# Reviewing antibody Fv substitutions against Staphylococcus 30S ribosomal protein L7 Ae

The target is 30S ribosomal protein L7 Ae from Staphylococcus: MNEQQFLNFLGLAMRAGKVKTGESVIITEVKKRRLKLVLIASDASESTKNNIINKCNSYQTPYRIVSNRNDLGDALGKGTRVNVGITDQGFAKKLMSMIDE

The starting Fv, with heavy (HC) and light (LC) chains each numbered sequentially: VH: EVQLVQSGAEVKKPGASVKVSCKASGYTSTVKEMHWVRQAPGQGLEWIGYIDLGDGKATYARKFQGRVTMTADTSTSTVYMELSSLRSEDTAVYYCARNRPHILNVFKYWGQGTLVTVSS VL: DVQVTQSPSSLSASVGDRVTITCRSSQSLGGGSSNNQISWYLHKPGKAPQLLIYEASRRASGVPDRFSGSGSGTDFTLTISSLQPEDFATYYCQQFEVDSSTFGQGTKVEIK

The two are predicted to dock like this:
């Protein structure tokens, strides 16, 4: 994966209004099946990863463990972020293609 | 390229222990777990457990609880699985396996396997 | 605990045949497995297992497109659209949780 291209494209998704953040927000949106991809920072705590992954699995929402909290936050123009939700299928598919390559 | 290289074949007597090593190279993975899976002759694949390389904590399948210990040496990028109180039914090929870089428990990378034979 | 049952346990087929292998999984929470939790592997004697399909239907890199996966809920299927000589092997489905994994008992595909 080209990490800089991935982070740049994530920034585009943010500017397009297709991104949610915050653990409680992500879990709520997963339960409503509104997220097409959940990104989890590689340096998130094990309890955070497990909680989010369990919800993603329960609601058939794809997830990927990527990057780190600082870089994810920077890509969104925000402080550190351990989880990022993508609401748009097109952005989600493109991000996954970059990750899964 | 990720490569997992395991230690060589072992022959043990019942009641002994065996310690299999798995050395990893070519890491770019963001997921830091090492799993162990075995296959006894004529049997299917059987998951044994995993070790988290970040904190050194291991989780074992119920069948192996109390007989298996997994450890890691981060300085050499090597993981060990030790199985004690060996029985003849522990004869198997033992594999180490690693996740895809970004998804838990999807085993993309596998070691070449280590044959452990337990015979009297 | 999660249980994973494959069907059939073995089959005989010829090169060019369409092969279908099913995987039925249990789920402690309401009615089956997520597609996220289902993978398929190919295993030949003397070689390491090879990942074919993950997330129920996504083909791993380098896997020929004659392999496809489908299904939802409790029933999942691996299909080989036209069997090739290198495809005679044992196939395993896998269902996993965050802290555990279970393989099906395997399906041996033999030359007829």
């Amino acid at each position: 994966m080209n990490e800089q291209q991935f982070l740049n494209f994530l920034g585009l998704a943010m500017r397009a209004g297709k991104v949610k953040t915050g653990e409680s927000v992500i879990i709520t949106e997963v339960k409503k099946r509104r997220l097409k991809l959940v990104l989890i920072a590689s340096d998130a705590s094990e309890s955070t990863k497990n909680n989010i992954i369990n919800k993603c699995n329960s609601y058939q929402t794809p997830y990927r463990i990527v990057s780190n909290r600082n870089d994810l936050g920077d890509a969104l123009g925000k402080g550190t972020r351990v989880n990022v939700g993508i609401t748009d299928q097109g952005f989600a598919k493109k991000l996954m293609s970059m990750i899964d390559e | 390229e990720v490569q997992l290289v395991q230690s060589g074949a072992e022959v043990k007597k019942p009641g002994a222990s065996v310690k299999v090593s798995c050395k990893a190279s070519g890491y770019t993975s963001t997921v830091k777990e090492m799993h162990w899976v075995r296959q006894a002759p004529g049997q299917g694949l059987e998951w044994i457990g995993y070790i988290d390389l970040g904190d050194g904590k291991a989780t074992y399948a119920r069948k192996f609880q109390g007989r298996v210990t997994m450890t890691a040496d981060t300085s050499t990028s090597t993981v060990y699985m030790e199985l004690s109180s060996l029985r003849s039914e522990d004869t198997a090929v033992y594999y180490c396996a690693r996740n895809r870089p970004h998804i838990l428990n999807v085993f993309k990378y596998w070691g070449q396997g280590t044959l452990v034979t337990v015979s009297s | 605990d999660v249980q994973v049952t494959q069907s059939p346990s073995s089959l005989s087929a010829s090169v060019g045949d369409r092969v279908t292998i099913t995987c039925r999984s249990s789920q402690s929470l309401g009615g089956g497995s997520s597609n996220n939790q289902i993978s398929w592997y190919l295993h030949k004697p003397g070689k390491a297992p090879q990942l074919l399909i993950y997330e129920a239907s996504r083909r791993a890199s380098g896997v020929p497109d004659r392999f496809s996966g489908s299904g939802s809920g409790t029933d999942f299927t691996l299909t080989i659209s036209s069997l090739q000589p290198e495809d005679f092997a044992t196939y395993y489905c896998q269902q996993f949780e965050v802290d555990s994994s279970t393989f099906g008992q395997g399906t041996k595909v033999e030359i007829k």

All structures and outcomes here are computed predictions, untested by experiment.

## Mutant 1

HC T30P with LC N36F, Q37R and E97D seems to diminish predicted affinity. HC Pro30 trades a hydrogen bond to the target's Ile65 backbone for packing against Ser42 and Ile65. LC Phe36 cannot make asparagine's hydrogen bonds to target Asn57 and Thr61, and rests against Gln60 and Pro62. LC Arg37 still meets target Asn57, LC Ser34 leaves it, and LC Asp97 has no lasting contact. No single substitution can be blamed.

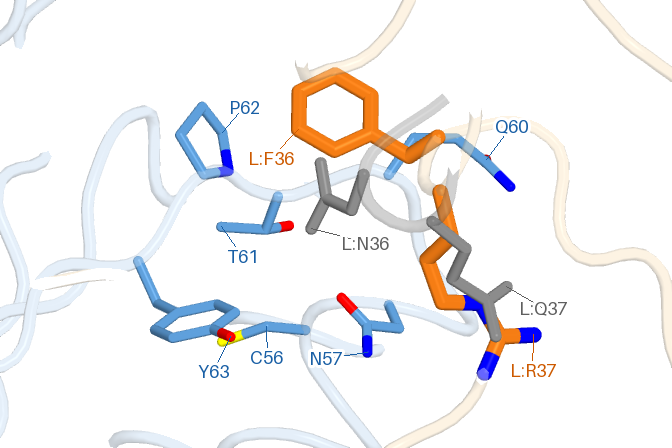
LC N36F and Q37R, old side chains gray and new ones orange, with target Asn57, Gln60 and Pro62 in blue. These views use one predicted model apiece and draw its polar contacts as dashes; a bond that most other predictions lack is treated as absent in the text.

## Mutant 2

Predicted outcome of HC T30N, V31I and I103L with LC L29D: a less stable complex. HC positions 30 and 31 both leave target Ile65, and LC Ser34 and Asn36 lose hydrogen bonds to target Asn57. New contacts, including HC Leu103 against target Tyr63 and a hydrogen bond from LC Gln37 to target Asn57, apparently do not compensate.

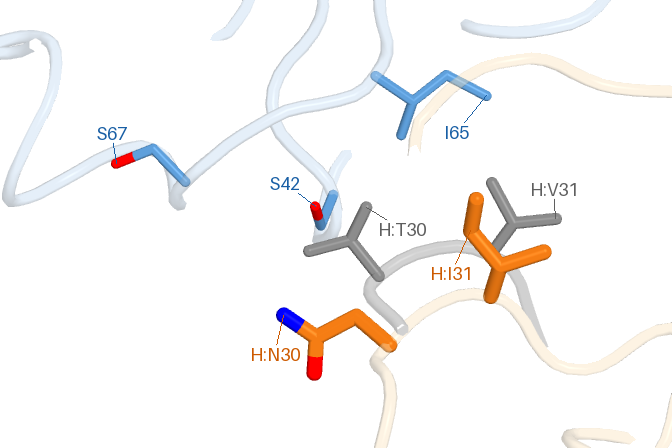
HC T30N and V31I beside target Ser42, Ile65 and Ser67.

## Mutant 3

HC T30Q with LC S34R and E55T is evaluated for binding, and the computed call is strongly unfavorable. No reliable pose emerges, so the new contacts are unknown. In the incumbent, HC Thr30 and LC Ser34 hydrogen-bond to the target backbone, and LC Glu55 forms a salt bridge with target Arg64, which neutral threonine cannot replace.

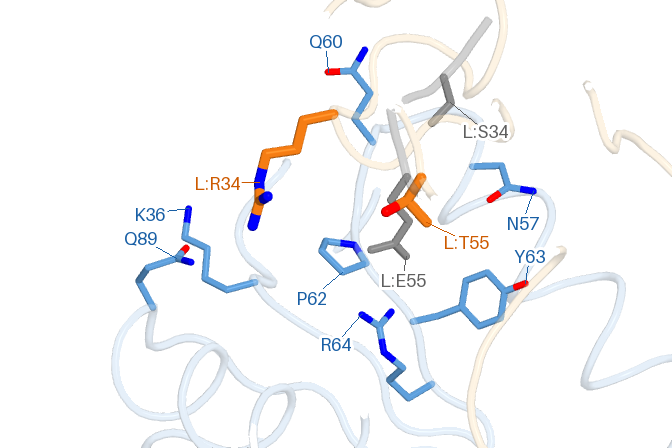
LC S34R and E55T laid onto the incumbent's pose, near target Asn57 and Arg64.

## Mutant 4

HC D52R with LC S33T, S34T and V98T seems to leave predicted affinity about intact, and the incumbent stays. HC Arg52 turns a like-charge pairing with target Glu46 into a salt bridge, while LC Thr98 keeps valine's packing against target Asn50 and Ile53. However, LC positions 34 and 36 lose their hydrogen bonds around target Asn57, so gains and losses may cancel.

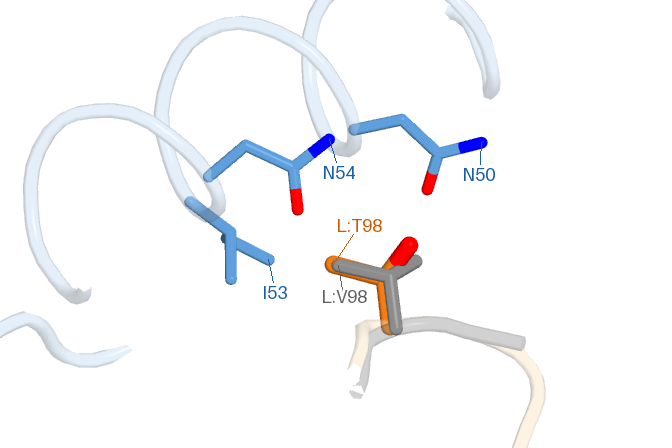
LC V98T beside target Asn50, Ile53 and Asn54.

## Mutant 5

Predicted outcome of HC R100I and H102D with LC Q37G and Y54R: a greatly destabilized complex, with no dependable pose. The incumbent's HC His102 lies against target Arg64, Val66 and Ile99, a partly hydrophobic site that may suit aspartate poorly. The side chains of HC Arg100 and LC Tyr54, both hydrogen-bond partners of target Asp100, are replaced too.

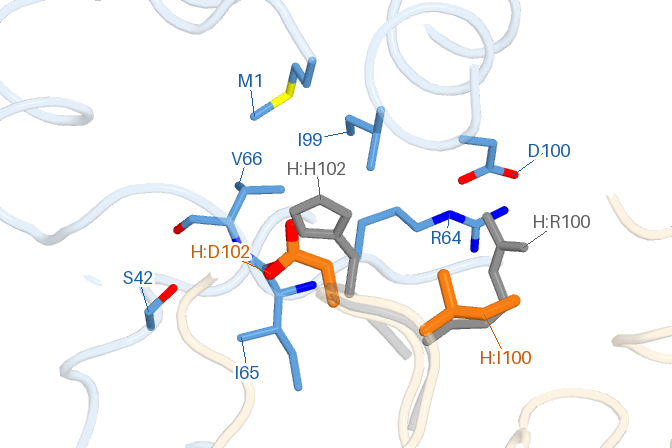
HC H102D and R100I laid onto the incumbent's pose, near target Arg64, Ile99 and Asp100.

## Mutant 6

For HC P101W and I103E with LC S33Q and Y54R, the computed call on binding is strongly unfavorable. The Fv cannot be placed with confidence. Removing HC Pro101, which has no lasting target contact, may loosen CDR-H3. Any attraction between HC Glu103 and target Arg64 is not enough to rescue the combination.

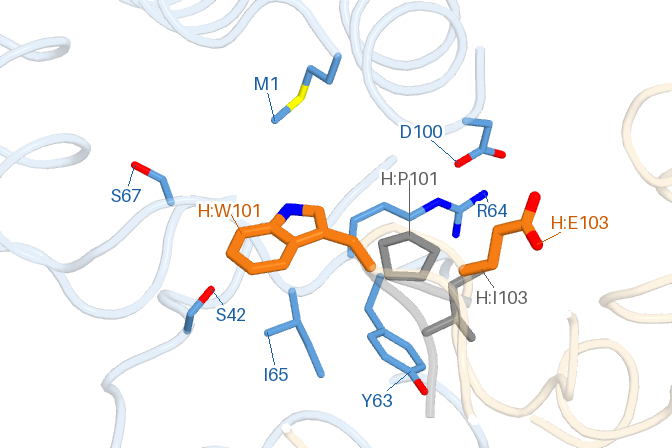
HC P101W and I103E laid onto the incumbent's pose, near target Tyr63, Arg64 and Ile65.

## Mutant 7

HC I103Y and L104W with LC N36Q and Q37T seem to diminish predicted affinity sharply, leaving no trustworthy pose. In the incumbent, HC Ile103 lies along target Arg64 and HC Leu104 fits against target Ile53 and Ile65. Two large aromatics may crowd this patch, though both LC substitutions also alter partners of target Asn57.

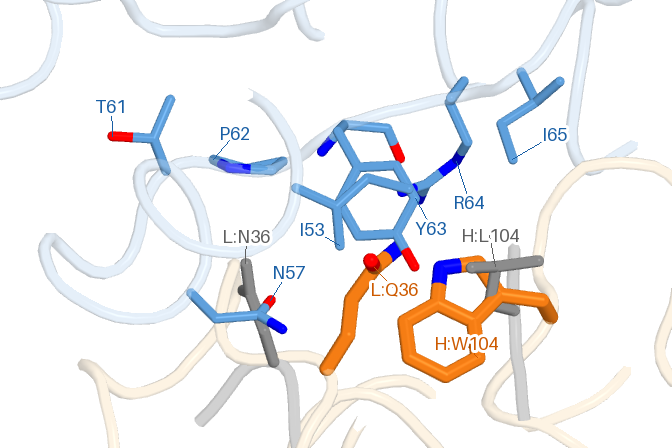
HC L104W and LC N36Q laid onto the incumbent's pose, near target Ile53, Asn57 and Ile65.

## Mutant 8

Predicted outcome of HC T30F and L104W with LC R58Q: a far less stable complex, whose contacts are uncertain. LC Gln58 removes a positive charge near target Arg64, which ought to ease repulsion. But HC Phe30 lacks the hydroxyl for bonding to target Ile65, and HC Trp104 again may be too bulky.

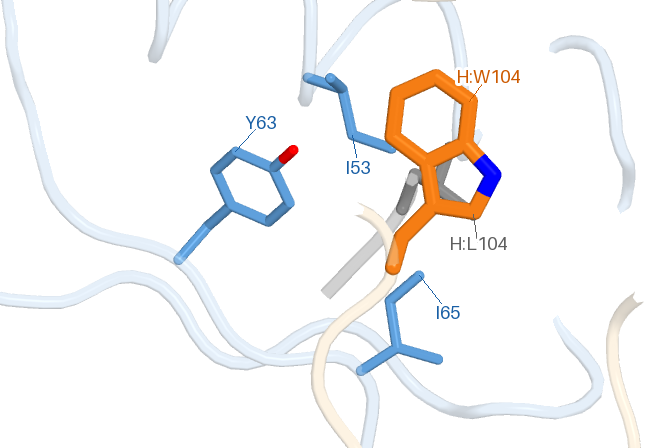
HC L104W with target Ile53, Tyr63 and Ile65.

## Mutant 9

HC R100K with LC N36Q, Q37N and Y54E receives a strongly unfavorable call for predicted binding. No clear pose forms. LC Glu54 would put a negative charge where tyrosine hydrogen-bonds to target Asp100. The other substitutions preserve charge or polarity but change reach, which could disturb contacts with target Asp100 and Asn57.

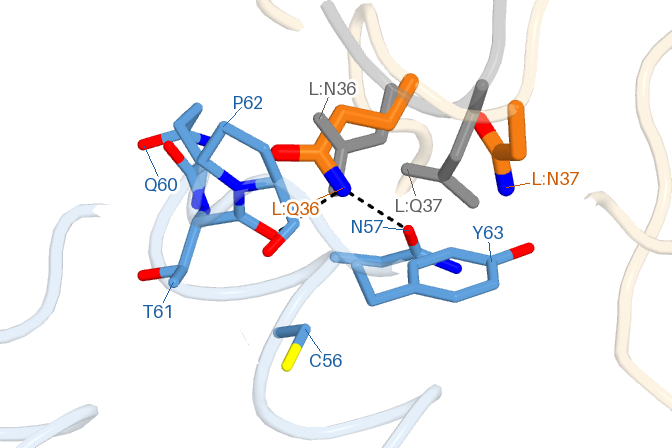
LC N36Q and Q37N with target Asn57, Gln60 and Thr61.

## Mutant 10

HC H102N and L104Y with LC Q37L and E55D seem to diminish predicted affinity greatly. Without a reliable pose, the causes are conjecture. HC Asn102 offers less packing surface than histidine, HC Tyr104 brings a ring to an aliphatic patch, and LC Asp55 may be too short to pair with target Arg64.

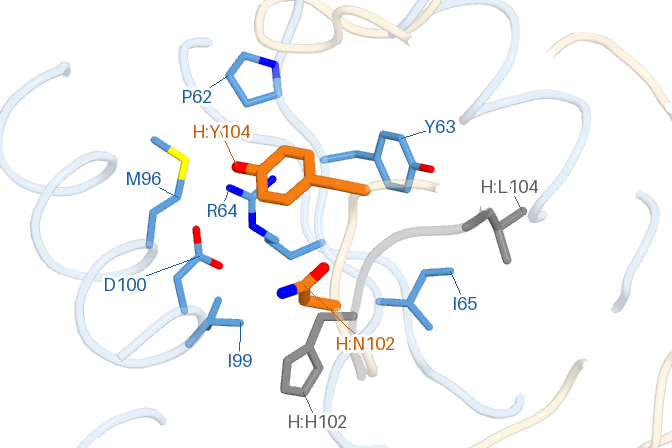
HC H102N and L104Y laid onto the incumbent's pose, near target Tyr63, Arg64 and Ile65.

## Mutant 11

Predicted outcome of LC E55Y, R58I and S61H: a severely destabilized complex with no settled pose. Only CDR-L2 changes. LC Ser61 merely grazes the target and LC Arg58 sits near a like charge, so losing the salt bridge from LC Glu55 to target Arg64 is a plausible cause, though not an isolated one.

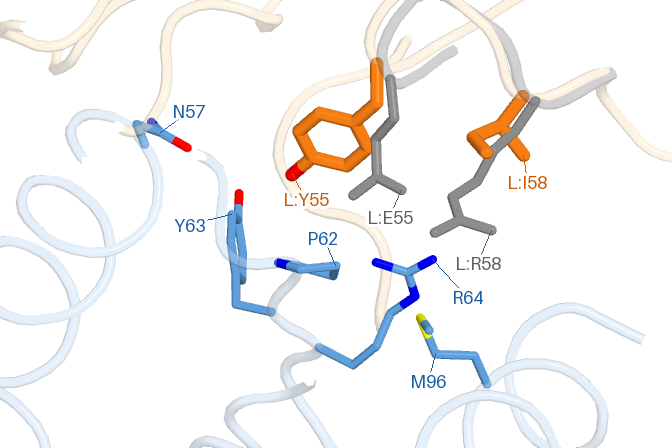
LC R58I and E55Y laid onto the incumbent's pose, near target Arg64 and Met96.

## Mutant 12

HC T30P with LC S33D, N35S and F96H is evaluated for binding, and the computed call is favorable. All four carry forward into the new incumbent.

HC Pro30 replaces threonine's hydrogen bond with packing against target Ile65, a hydrophobic residue suited to its ring, and HC His102 now packs there too. LC Asp33 rests against target Gln60 and hydrogen-bonds to it through its own backbone, where serine only brushed it. LC Asn36 gains contacts with target Cys56 and Gln60 as LC Ser34 releases target Asn57. LC Ser35 and His96 make little or no contact. A better-seated CDR-L1 may contribute, but the credit cannot be divided.

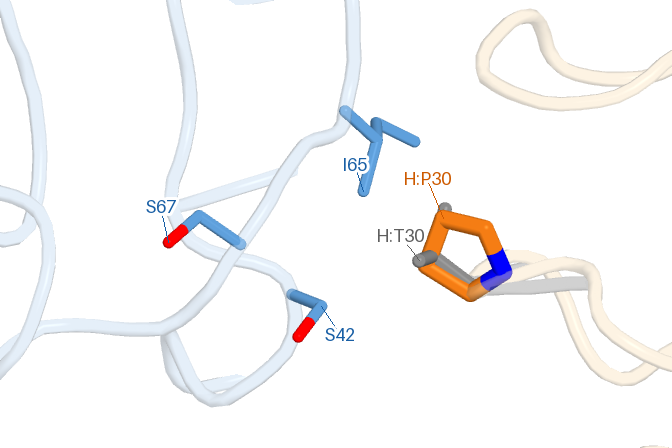
HC T30P beside target Ser42, Ile65 and Ser67.

## Mutant 13

LC D33T, N36Y, Q37H and V98E seem to diminish predicted affinity steeply, and the pose becomes uncertain. Three CDR-L1 residues that meet target Asn57 or Gln60 change at once. LC Glu98 also puts a charge where valine touches target Asn50 and Ile53, and burying it could be costly.

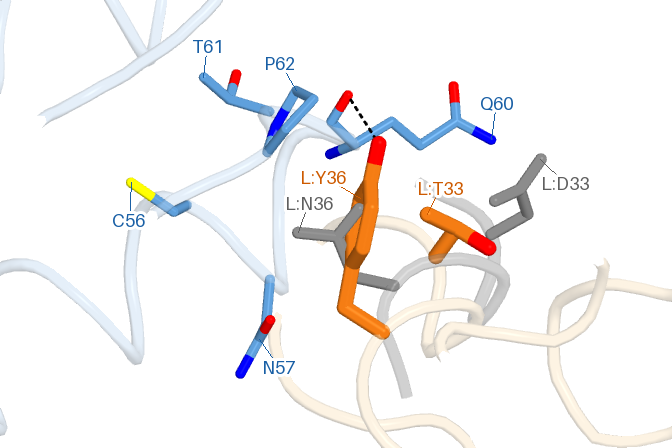
LC N36Y and D33T with target Asn57, Gln60 and Thr61.

## Mutant 14

Predicted outcome of HC I103T and L104I with LC N36L: a more stable complex. This mutant becomes the incumbent.

HC Thr103 keeps contact with target Arg64 but not Tyr63. HC Ile104 retains target Ile53, losing Ile65 and the backbone hydrogen bond to Tyr63. LC Leu36 gives up asparagine's hydrogen bonds and lies against target Gln60 and Thr61. Elsewhere, HC Arg100 loses its bond to the target's Asp100 backbone. The contacts are mostly losses and do not explain the gain.

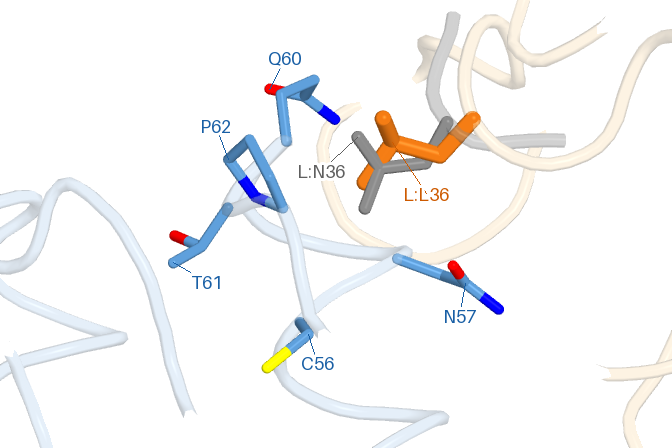
LC N36L beside target Asn57, Gln60 and Thr61.

## Mutant 15

For HC R100N and H102I with LC D33H and L36I, the computed call on binding is strongly unfavorable. No credible pose remains. Neutral HC Asn100 cannot keep the incumbent's salt bridge to target Asp100, and HC Ile102 has no ring nitrogen for bonding to the target's Ile65 backbone. Both LC substitutions may also disturb packing at target Gln60.

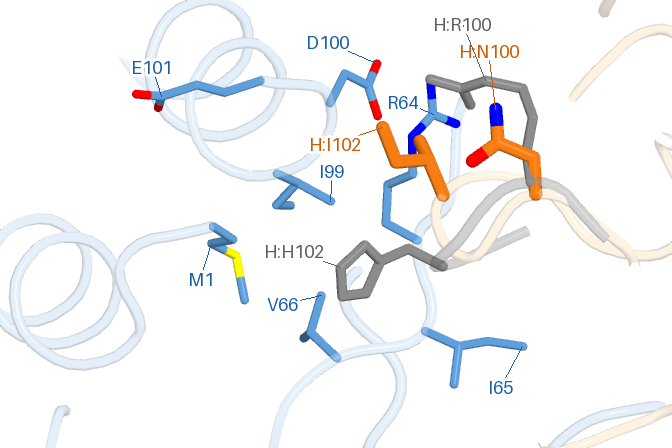
HC H102I and R100N laid onto the incumbent's pose, near target Arg64, Ile65 and Asp100.

## Mutant 16

HC D52N, N99D and T103I with LC Q37R seem to enhance predicted affinity, and all four enter the incumbent.

HC Asn52 replaces a like-charge pairing with a hydrogen bond to target Glu46, plausibly relieving repulsion without changing size. HC position 103 returns to isoleucine, still against target Arg64, and LC Arg37 keeps glutamine's contact with target Asn57. HC Asp99 has no lasting contact. HC Ile104 regains the backbone bond to target Tyr63, while HC Val31 leaves target Ile65. The gain belongs to the set.

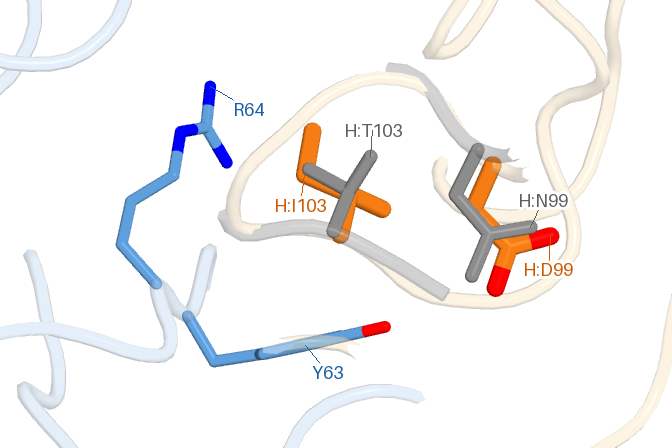
HC T103I and N99D with target Tyr63 and Arg64.

## Mutant 17

Predicted outcome of HC R100K with LC D33E, R37I and E55R: a much less stable complex, lacking a dependable pose. LC Arg55 would face target Arg64 with a like charge in place of a salt bridge. The other substitutions alter partners of target Asp100, Gln60 and Asn57 and may add to the loss.

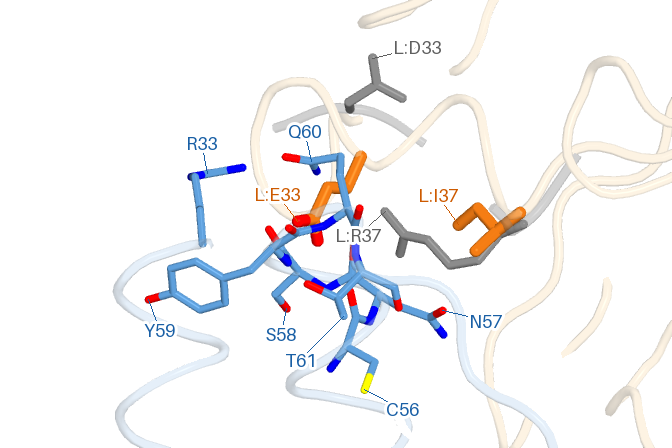
LC D33E and R37I laid onto the incumbent's pose, near target Asn57 and Gln60.

## The final design and what the target wants

Mutant 16 is the best design, with predicted binding far better than the start. It carries HC T30P, D52N, N99D and L104I, and LC S33D, N35S, N36L, Q37R and F96H.

Final sequence: VH: EVQLVQSGAEVKKPGASVKVSCKASGYTSPVKEMHWVRQAPGQGLEWIGYINLGDGKATYARKFQGRVTMTADTSTSTVYMELSSLRSEDTAVYYCARDRPHIINVFKYWGQGTLVTVSS VL: DVQVTQSPSSLSASVGDRVTITCRSSQSLGGGDSSLRISWYLHKPGKAPQLLIYEASRRASGVPDRFSGSGSGTDFTLTISSLQPEDFATYYCQQHEVDSSTFGQGTKVEIK

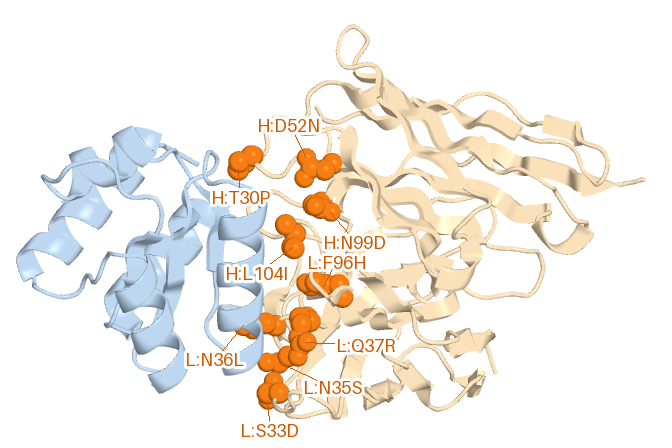
The final complex, target pale blue and binder pale orange, with side chains that differ from the start as orange spheres.

Because substitutions always come in groups, preferences at single positions are inferences. The predictions favor a CDR-H3 that follows the target strand from Tyr63 to Val66, with histidine at HC 102 for packing and backbone hydrogen bonds, isoleucine or threonine at HC 103, and an aliphatic residue at HC 104 against target Ile53. Around it, they favor LC Glu55 opposite target Arg64, HC Arg100 and LC Tyr54 at target Asp100, and a neutral hydrogen-bond donor at HC 52 facing target Glu46. HC Pro30, LC Leu36 and LC Val98 supply compact nonpolar packing, while LC Asp33 and Arg37 meet target Gln60 and Asn57.

The predictions argue against aromatics at HC 104 or LC 36, and against replacing HC Arg100, HC His102, LC Tyr54 or LC Glu55. Every mutant that changes one of those four, even conservatively, is predicted to bind far worse.